Single side-chain changes in a minibinder against MraZ

The target, the transcriptional regulator MraZ: MFIGEYQHSLDSKNRIIVPSKLREGLGEKFIISKGLDGCLYAYPIDEWQKFEEKLKNLPLTNRDARAFVRFFVAGATEVETDKQGRGLIPANLREYAGIEKEIVTIGALNKVEIWSKEKWESYNESDIDFDSIADKMGDLGI

The starting binder, 73 residues in four helices: HDLDLLKMLLRIAKLAAKTDDEFAYMIAEFIGEAVLTGGQLDRMYRIVERSGRPPAESAIEIMEEVLEELEAQ

Folding the sequences together gives this model.
């Protein structure tokens, strides 16, 4: 289980230094892929394997299913960390996420999210009236 | 927010829900993580947990309402 927010930077070789509290859970090898809204997802190998098995069971004759699989899989890569917990973020994933130097790493329960600091600071604004939605769901017995 | 992408995710969640509630719920969570604050997401988790229904059913209904609100904006 991953929790917490960690503000830090890539090193001069474009490597993340995995926060120490997240290292045991991610392991020395993990998968990094595109995430929604321009972040990256990092998965422990066992969590990635569970996700991959579910993707394989989608009906790939369905156009949406193919696009979904392509989004998460096409740029996915294995990252191996060194003894200090450093791992290279590939250039294509850095470009997708708009990552140059400053990053925010987020625990997201079964996975880790990696954001450019700029995108993270602009991300959390929401106009959704969730109180109204929640009341509607409670009134409908859910 | 890429509303077309989010709508596609909702369609995939509904498709997955026919055979794999856990996977459907995971997809609904992707939508929620994209558009809800942490507090709103926590509240969604509590609603789903208390519903007594399969988690994906409740989460999909919530995300339908969320996407309808986003589209109206």
């Amino acid at each position: 289980m991953f929790i917490g927010e960690y503000q830090h930077s890539l090193d001069s070789k474009n490597r993340i230094i995995v926060p120490s509290k997240l290292r045991e859970g991610l392991g020395e090898k993990f998968i990094i892929s595109k995430g929604l809204d321009g972040c990256l997802y990092a998965y422990p190998i066992d969590e990635w394997q569970k996700f991959e098995e579910k993707l394989k069971n989608l009906p790939l004759t369905n156009r949406d299913a193919r696009a979904f699989v392509r989004f998460f899989v096409a740029g996915a890569t294995e990252v191996e960390t060194d003894k200090q917990g450093r791992g290279l973020i590939p250039a294509n994933l850095r470009e997708y996420a708009g990552i140059e130097k400053e990053i925010v790493t987020i625990g997201a329960l079964n996975k880790v999210e990696i954001w450019s600091k700029e995108k993270w600071e602009s991300y959390n604004e929401s106009d959704i009236d969730f109180d109204s939605i929640a009341d509607k769901m409670g009134d409908l017995g859910i | 927010h890429d509303l077309d992408l989010l709508k596609m995710l909702l369609r995939i969640a509904k498709l997955a829900a026919k055979t794999d509630d856990e996977f459907a719920y995971m997809i609904a969570e992707f939508i929620g993580e994209a558009v809800l604050t942490g507090g709103q997401l926590d509240r969604m988790y509590r609603i789903v947990e208390r519903s007594g229904r399969p988690p994906a059913e409740s989460a999909i209904e919530i995300m339908e309402e969320v996407l309808e609100e986003l589209e109206a904006q």

The site is a broad hydrophobic surface with charged borders. Binder helices 1 and 2 cover target Leu36, Phe51, Leu58, Phe68 and Phe72, with salt bridges to target Lys54, Asp64 and Lys111. Helices 3 and 4 hold a second stretch of the target, around Ile128, Phe130 and Ile133.

All structures and outcomes here are computed predictions about the interface, and none has been checked by experiment. Each trial makes one change to the binder's parent sequence, meaning the best design so far.

1. We begin in helix 4, changing glutamate 69 to valine. Glu69 rests against target Ile128 and Asp129 and hydrogen-bonds to the Asp129 backbone. The prediction is essentially unchanged, and the parent sequence stays. Valine gives up those contacts and meets target Ile133, so a new hydrophobic contact may offset the lost bond.

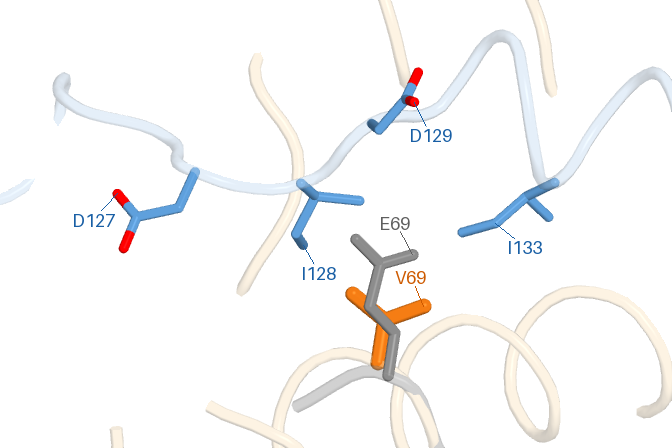
Glutamate 69 to valine, with the old side chain gray, the new one orange, and target residues, including Ile128, Asp129 and Ile133, blue. Dashes in these pictures mark polar contacts in a single prediction; the text counts only contacts that most of the models share.

2. In helix 1, we change isoleucine 12 to valine. Ile12 lies against target Asp64 and Ala65. This gives a predicted gain, and Val12 is carried forward. It touches target Leu58, Asp64 and Phe68, while binder Phe23 picks up target Leu55. Being one carbon smaller probably lets it settle closer to the hydrophobic patch.

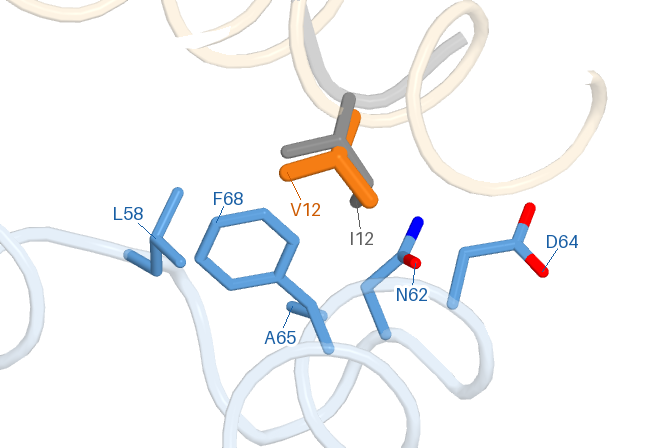
Isoleucine 12 to valine, among target Leu58, Asp64, Ala65 and Phe68.

3. Next is valine 35 to isoleucine, at the end of helix 2, where Val35 only grazes target Tyr123, Ser126 and Ile128. The prediction holds level, so valine stays. Ile35 makes a backbone hydrogen bond to target Ser126, while binder His1 loses its bond to target Asp37. The extra carbon seems to find little to fill.

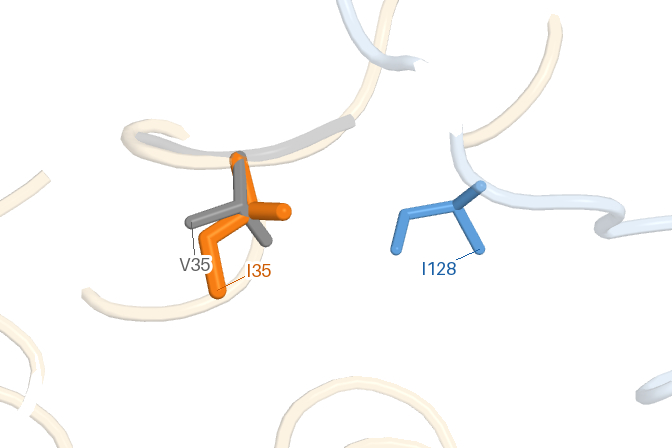
Valine 35 to isoleucine, beside target Ile128.

4. In helix 4, we change glutamate 65 to arginine. Glu65 touches target Ile133 and Met137 and forms a salt bridge with target Lys136. Neither gain nor loss is predicted, and the change is set aside. Arginine keeps only the Ile133 contact. Since even reversing the charge is tolerated, that bridge probably contributes little.

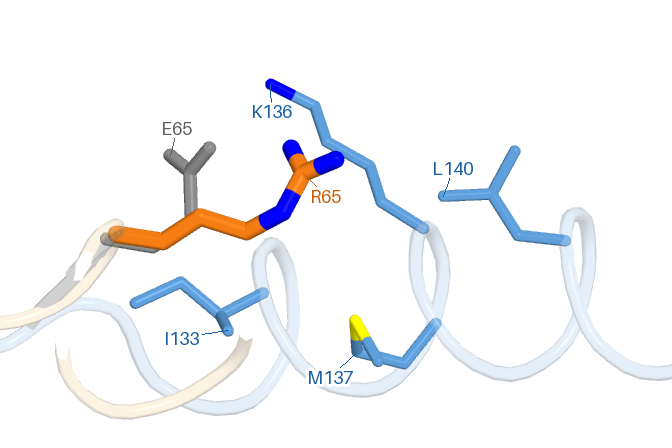
Glutamate 65 to arginine, with target Ile133, Lys136 and Met137.

5. Now take glutamate 33 to glutamine, in helix 2. Glu33 pairs with target Lys111 and also sits near target Glu113. The result is a predicted gain, and Gln33 joins the parent sequence. The neutral amide still reaches Lys111, now by a hydrogen bond. The likely benefit is relief from repulsion between neighboring negative charges.

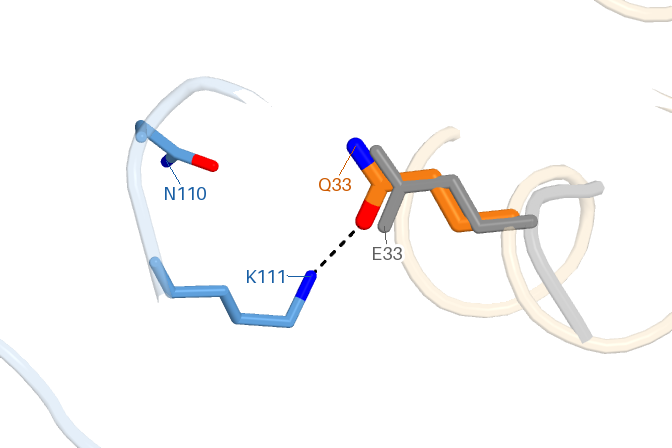
Glutamate 33 to glutamine, near target Asn110 and Lys111.

6. In helix 1, we change leucine 15 to arginine. Leu15 leans on a target loop at Pro59 and Asn62. A large predicted loss follows, so leucine stays. The binder can no longer be placed reliably, leaving no new contacts to read. Plausibly, a long charged side chain cannot replace a compact nonpolar one against this loop.

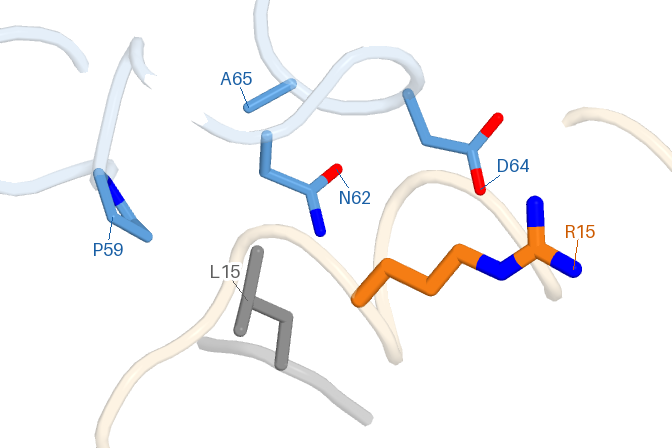
Leucine 15 to arginine, overlaid on the parent sequence's pose, with target Pro59 and Asn62.

7. This trial changes glutamate 69 to glutamine, at the helix 4 contact with target Ile128 and Asp129. The prediction hardly moves, and glutamate remains. Glutamine preserves both contacts and the bond to the Asp129 backbone, and binder Leu36 gains target Ile128. The negative charge appears dispensable here.

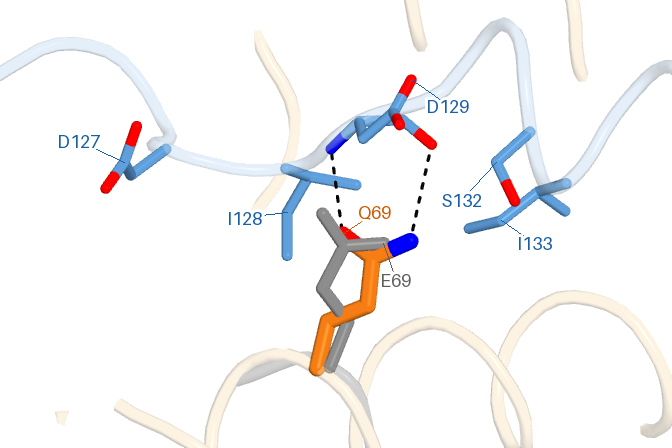
Glutamate 69 to glutamine, alongside target Ile128, Asp129 and Ile133.

8. At the same position, facing target Ile128 and Asp129, we change glutamate 69 to leucine. The prediction is about even, and the parent sequence stands. Like valine, leucine shifts to target Ile133. Elsewhere, binder Ile47 and Arg50 reach target Asp139 and binder Glu61 meets target Met137, while binder Ser51 leaves target Ile142. These exchanges apparently balance out.

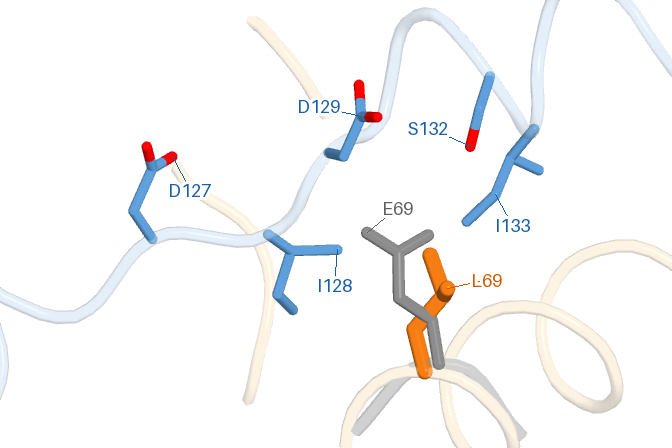
Glutamate 69 to leucine, with target Ile128, Asp129 and Ile133.

9. In helix 1, we change leucine 9 to serine. Leu9 sits against target Leu36 and Phe68. The predicted gain is large, and Ser9 is carried forward. Serine touches only Phe68, but binder His1 now packs against target Asp37, binder Asp2 makes a backbone hydrogen bond to that aspartate, and binder Phe30 contacts target Leu36. Binder Glu22 and Phe23 lose their packing against target Lys54 and Phe68, respectively, and binder Ala34 loses its backbone bond to target Tyr123. Leucine may have been crowding the interface, holding the binder's amino terminus off the target loop.

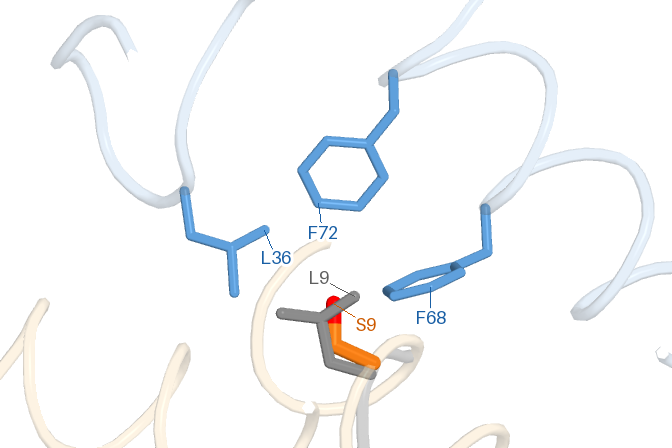
Leucine 9 to serine, facing target Leu36, Phe68 and Phe72.

10. Over in helix 3, we change tyrosine 45 to asparagine. Tyr45 just brushes target Leu109. No real difference is predicted, and tyrosine stays. Asparagine finds no lasting partner on the target, which suggests that this position lies outside the working interface.

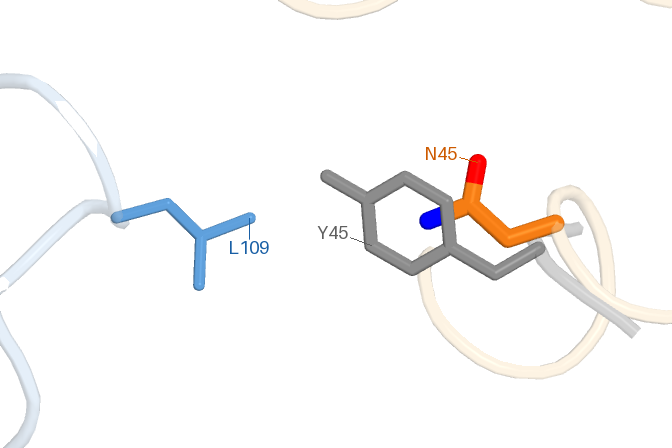
Tyrosine 45 to asparagine, near target Leu109.

11. Also in helix 3 is arginine 43 to glutamine. Arg43 lies along target Phe130 and forms a salt bridge with target Asp131. The prediction is steady, so arginine remains. Glutamine keeps the Phe130 contact and hydrogen-bonds to Asp131, apparently an adequate substitute for the charge pair.

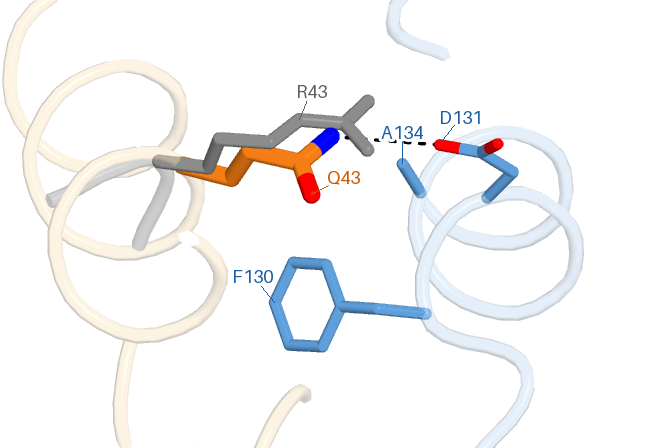
Arginine 43 to glutamine, with target Phe130, Asp131 and Ala134.

12. We return to helix 1 and change arginine 11 to proline. Arg11 forms a salt bridge with target Asp64. This brings a large predicted loss, and the change is dropped. No dependable binding arrangement emerges. Proline lacks the backbone hydrogen that a helix needs and probably distorts this one, though we cannot separate that effect from losing the bridge.

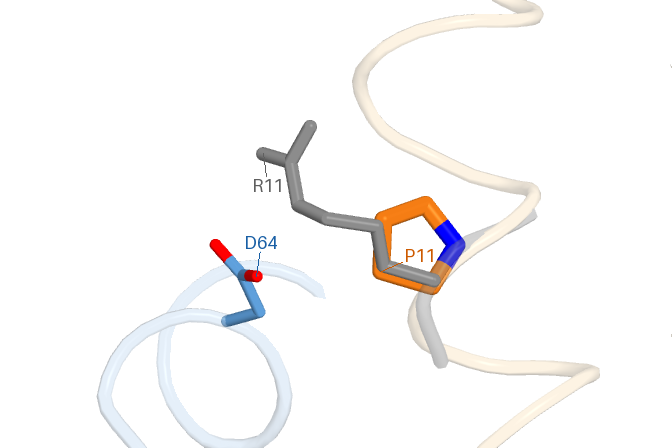
Arginine 11 to proline, overlaid on the parent sequence's pose, beside target Asp64.

13. In helix 4, we change serine 58 to threonine. Ser58 has no persistent contact with the target. The predicted result is a tie, and serine stays. Threonine skims target Ile142, which binder Arg53 now touches too, but these peripheral contacts seem too light to matter.

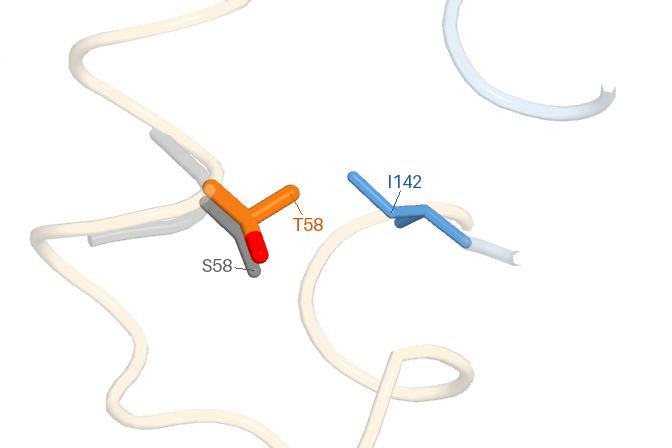
Serine 58 to threonine, near target Ile142.

14. Glutamate 69 to glutamine comes up again, now with Ser9 in the parent sequence. Glu69 still contacts target Ile128 and Asp129. The prediction stays flat, and glutamate is retained. Glutamine keeps those contacts and adds target Ile133, while binder Leu36, Ile47 and Glu65 gain packing against target Ile128, Met137 and Lys136, respectively. Extra contacts evidently need not improve a design.

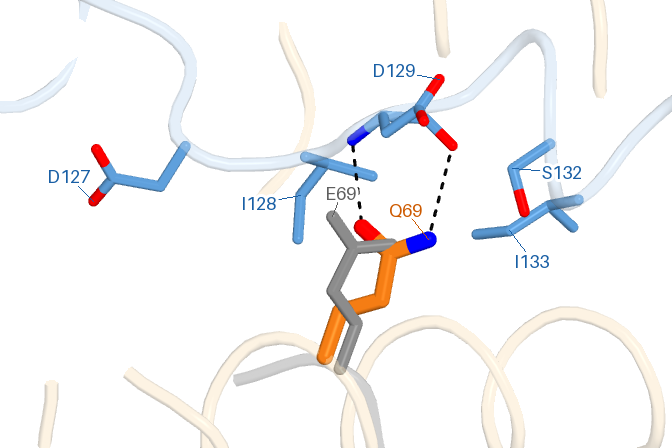
Glutamate 69 to glutamine, shown with target Ile128, Asp129 and Ile133.

15. Now we change glutamate 69 to aspartate, shortening the side chain that lies against target Ile128 and Asp129. There is no clear predicted gain or loss, so the parent sequence stands. Aspartate keeps the bond to the Asp129 backbone but loses the packing, which therefore seems to count for little.

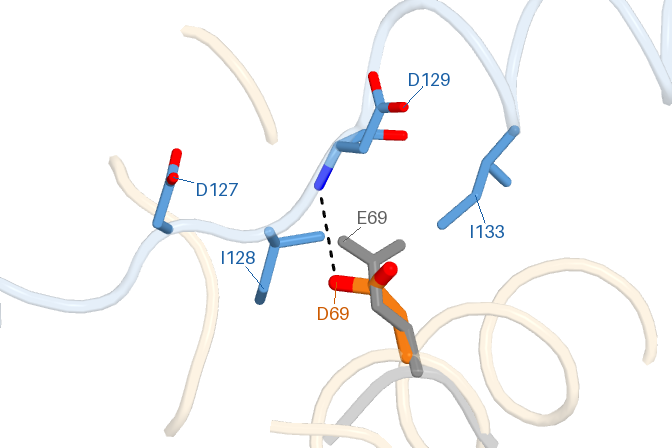
Glutamate 69 to aspartate, next to target Ile128 and Asp129.

16. In helix 2, we change glutamine 33 to tyrosine. Gln33 hydrogen-bonds to target Lys111 and has a backbone bond to target Tyr123. The two designs are predicted to be comparable, and glutamine stays. Tyrosine trades those bonds for packing against target Ala108 and Glu113. This fits the idea that shedding the negative charge matters more here than any particular bond.

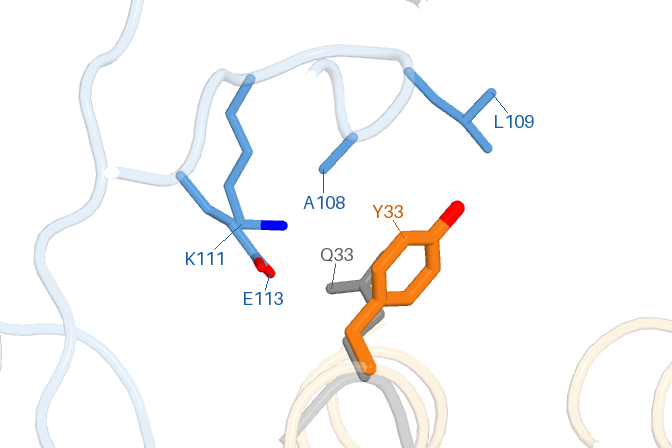
Glutamine 33 to tyrosine, among target Ala108, Lys111 and Glu113.

17. One residue along, we change alanine 34 to tyrosine. Ala34 nestles against target Leu36. The outcome is a large predicted loss, and alanine stays. Tyrosine touches target Leu36 and Asp37, but binder His1 and Asp2 lose their hold on Asp37. The bulky ring probably displaces the binder's amino terminus from that loop.

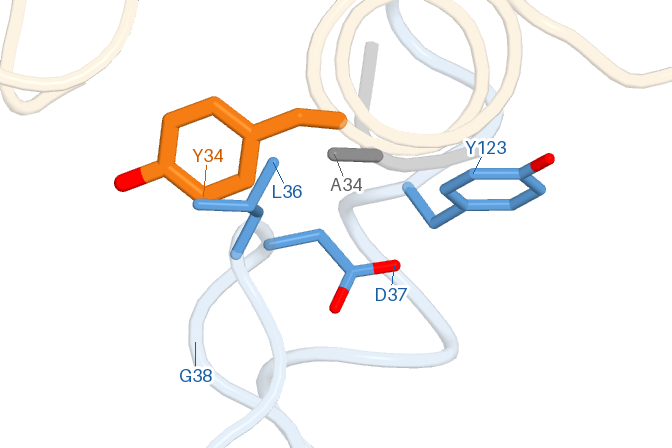
Alanine 34 to tyrosine, with target Leu36, Asp37 and Tyr123.

The best design overall carries isoleucine 12 to valine, glutamate 33 to glutamine and leucine 9 to serine. It shows a large predicted gain over the start, and its interface is modelled with confidence.

Its sequence: HDLDLLKMSLRVAKLAAKTDDEFAYMIAEFIGQAVLTGGQLDRMYRIVERSGRPPAESAIEIMEEVLEELEAQ

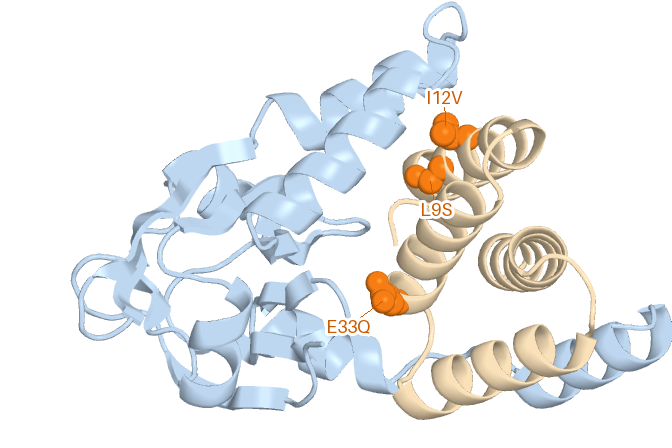
The whole final complex, with the target pale blue, the binder pale orange, and side chains that differ from the start as orange spheres.

So what does MraZ want from a binder? The predictions favor a closely fitted, mostly nonpolar face. Binder Met8, Val12, Phe23, Met26, Ile27 and Phe30 cover the patch around target Phe51 and Phe68, and binder Leu15 meets the loop at target Pro59. Binder Leu36, Ile47, Ile62, Val66 and Leu70 cover the stretch around target Ile128 and Phe130. Apart from positions 12 and 15, these roles rest on modelled contacts alone.

Within that face, the predictions favor small side chains: serine at 9, valine at 12 and alanine at 34, with room for the binder's amino terminus to reach target Asp37. At binder position 33 they favor a neutral residue, either glutamine or tyrosine. Binder positions 35, 43, 45, 58, 65 and 69 tolerate the replacements tried, without benefit. The things to avoid, by these predictions, are a negative charge near target Glu113, bulk at binder positions 9 and 34, arginine in place of Leu15, and proline in place of Arg11 in helix 1.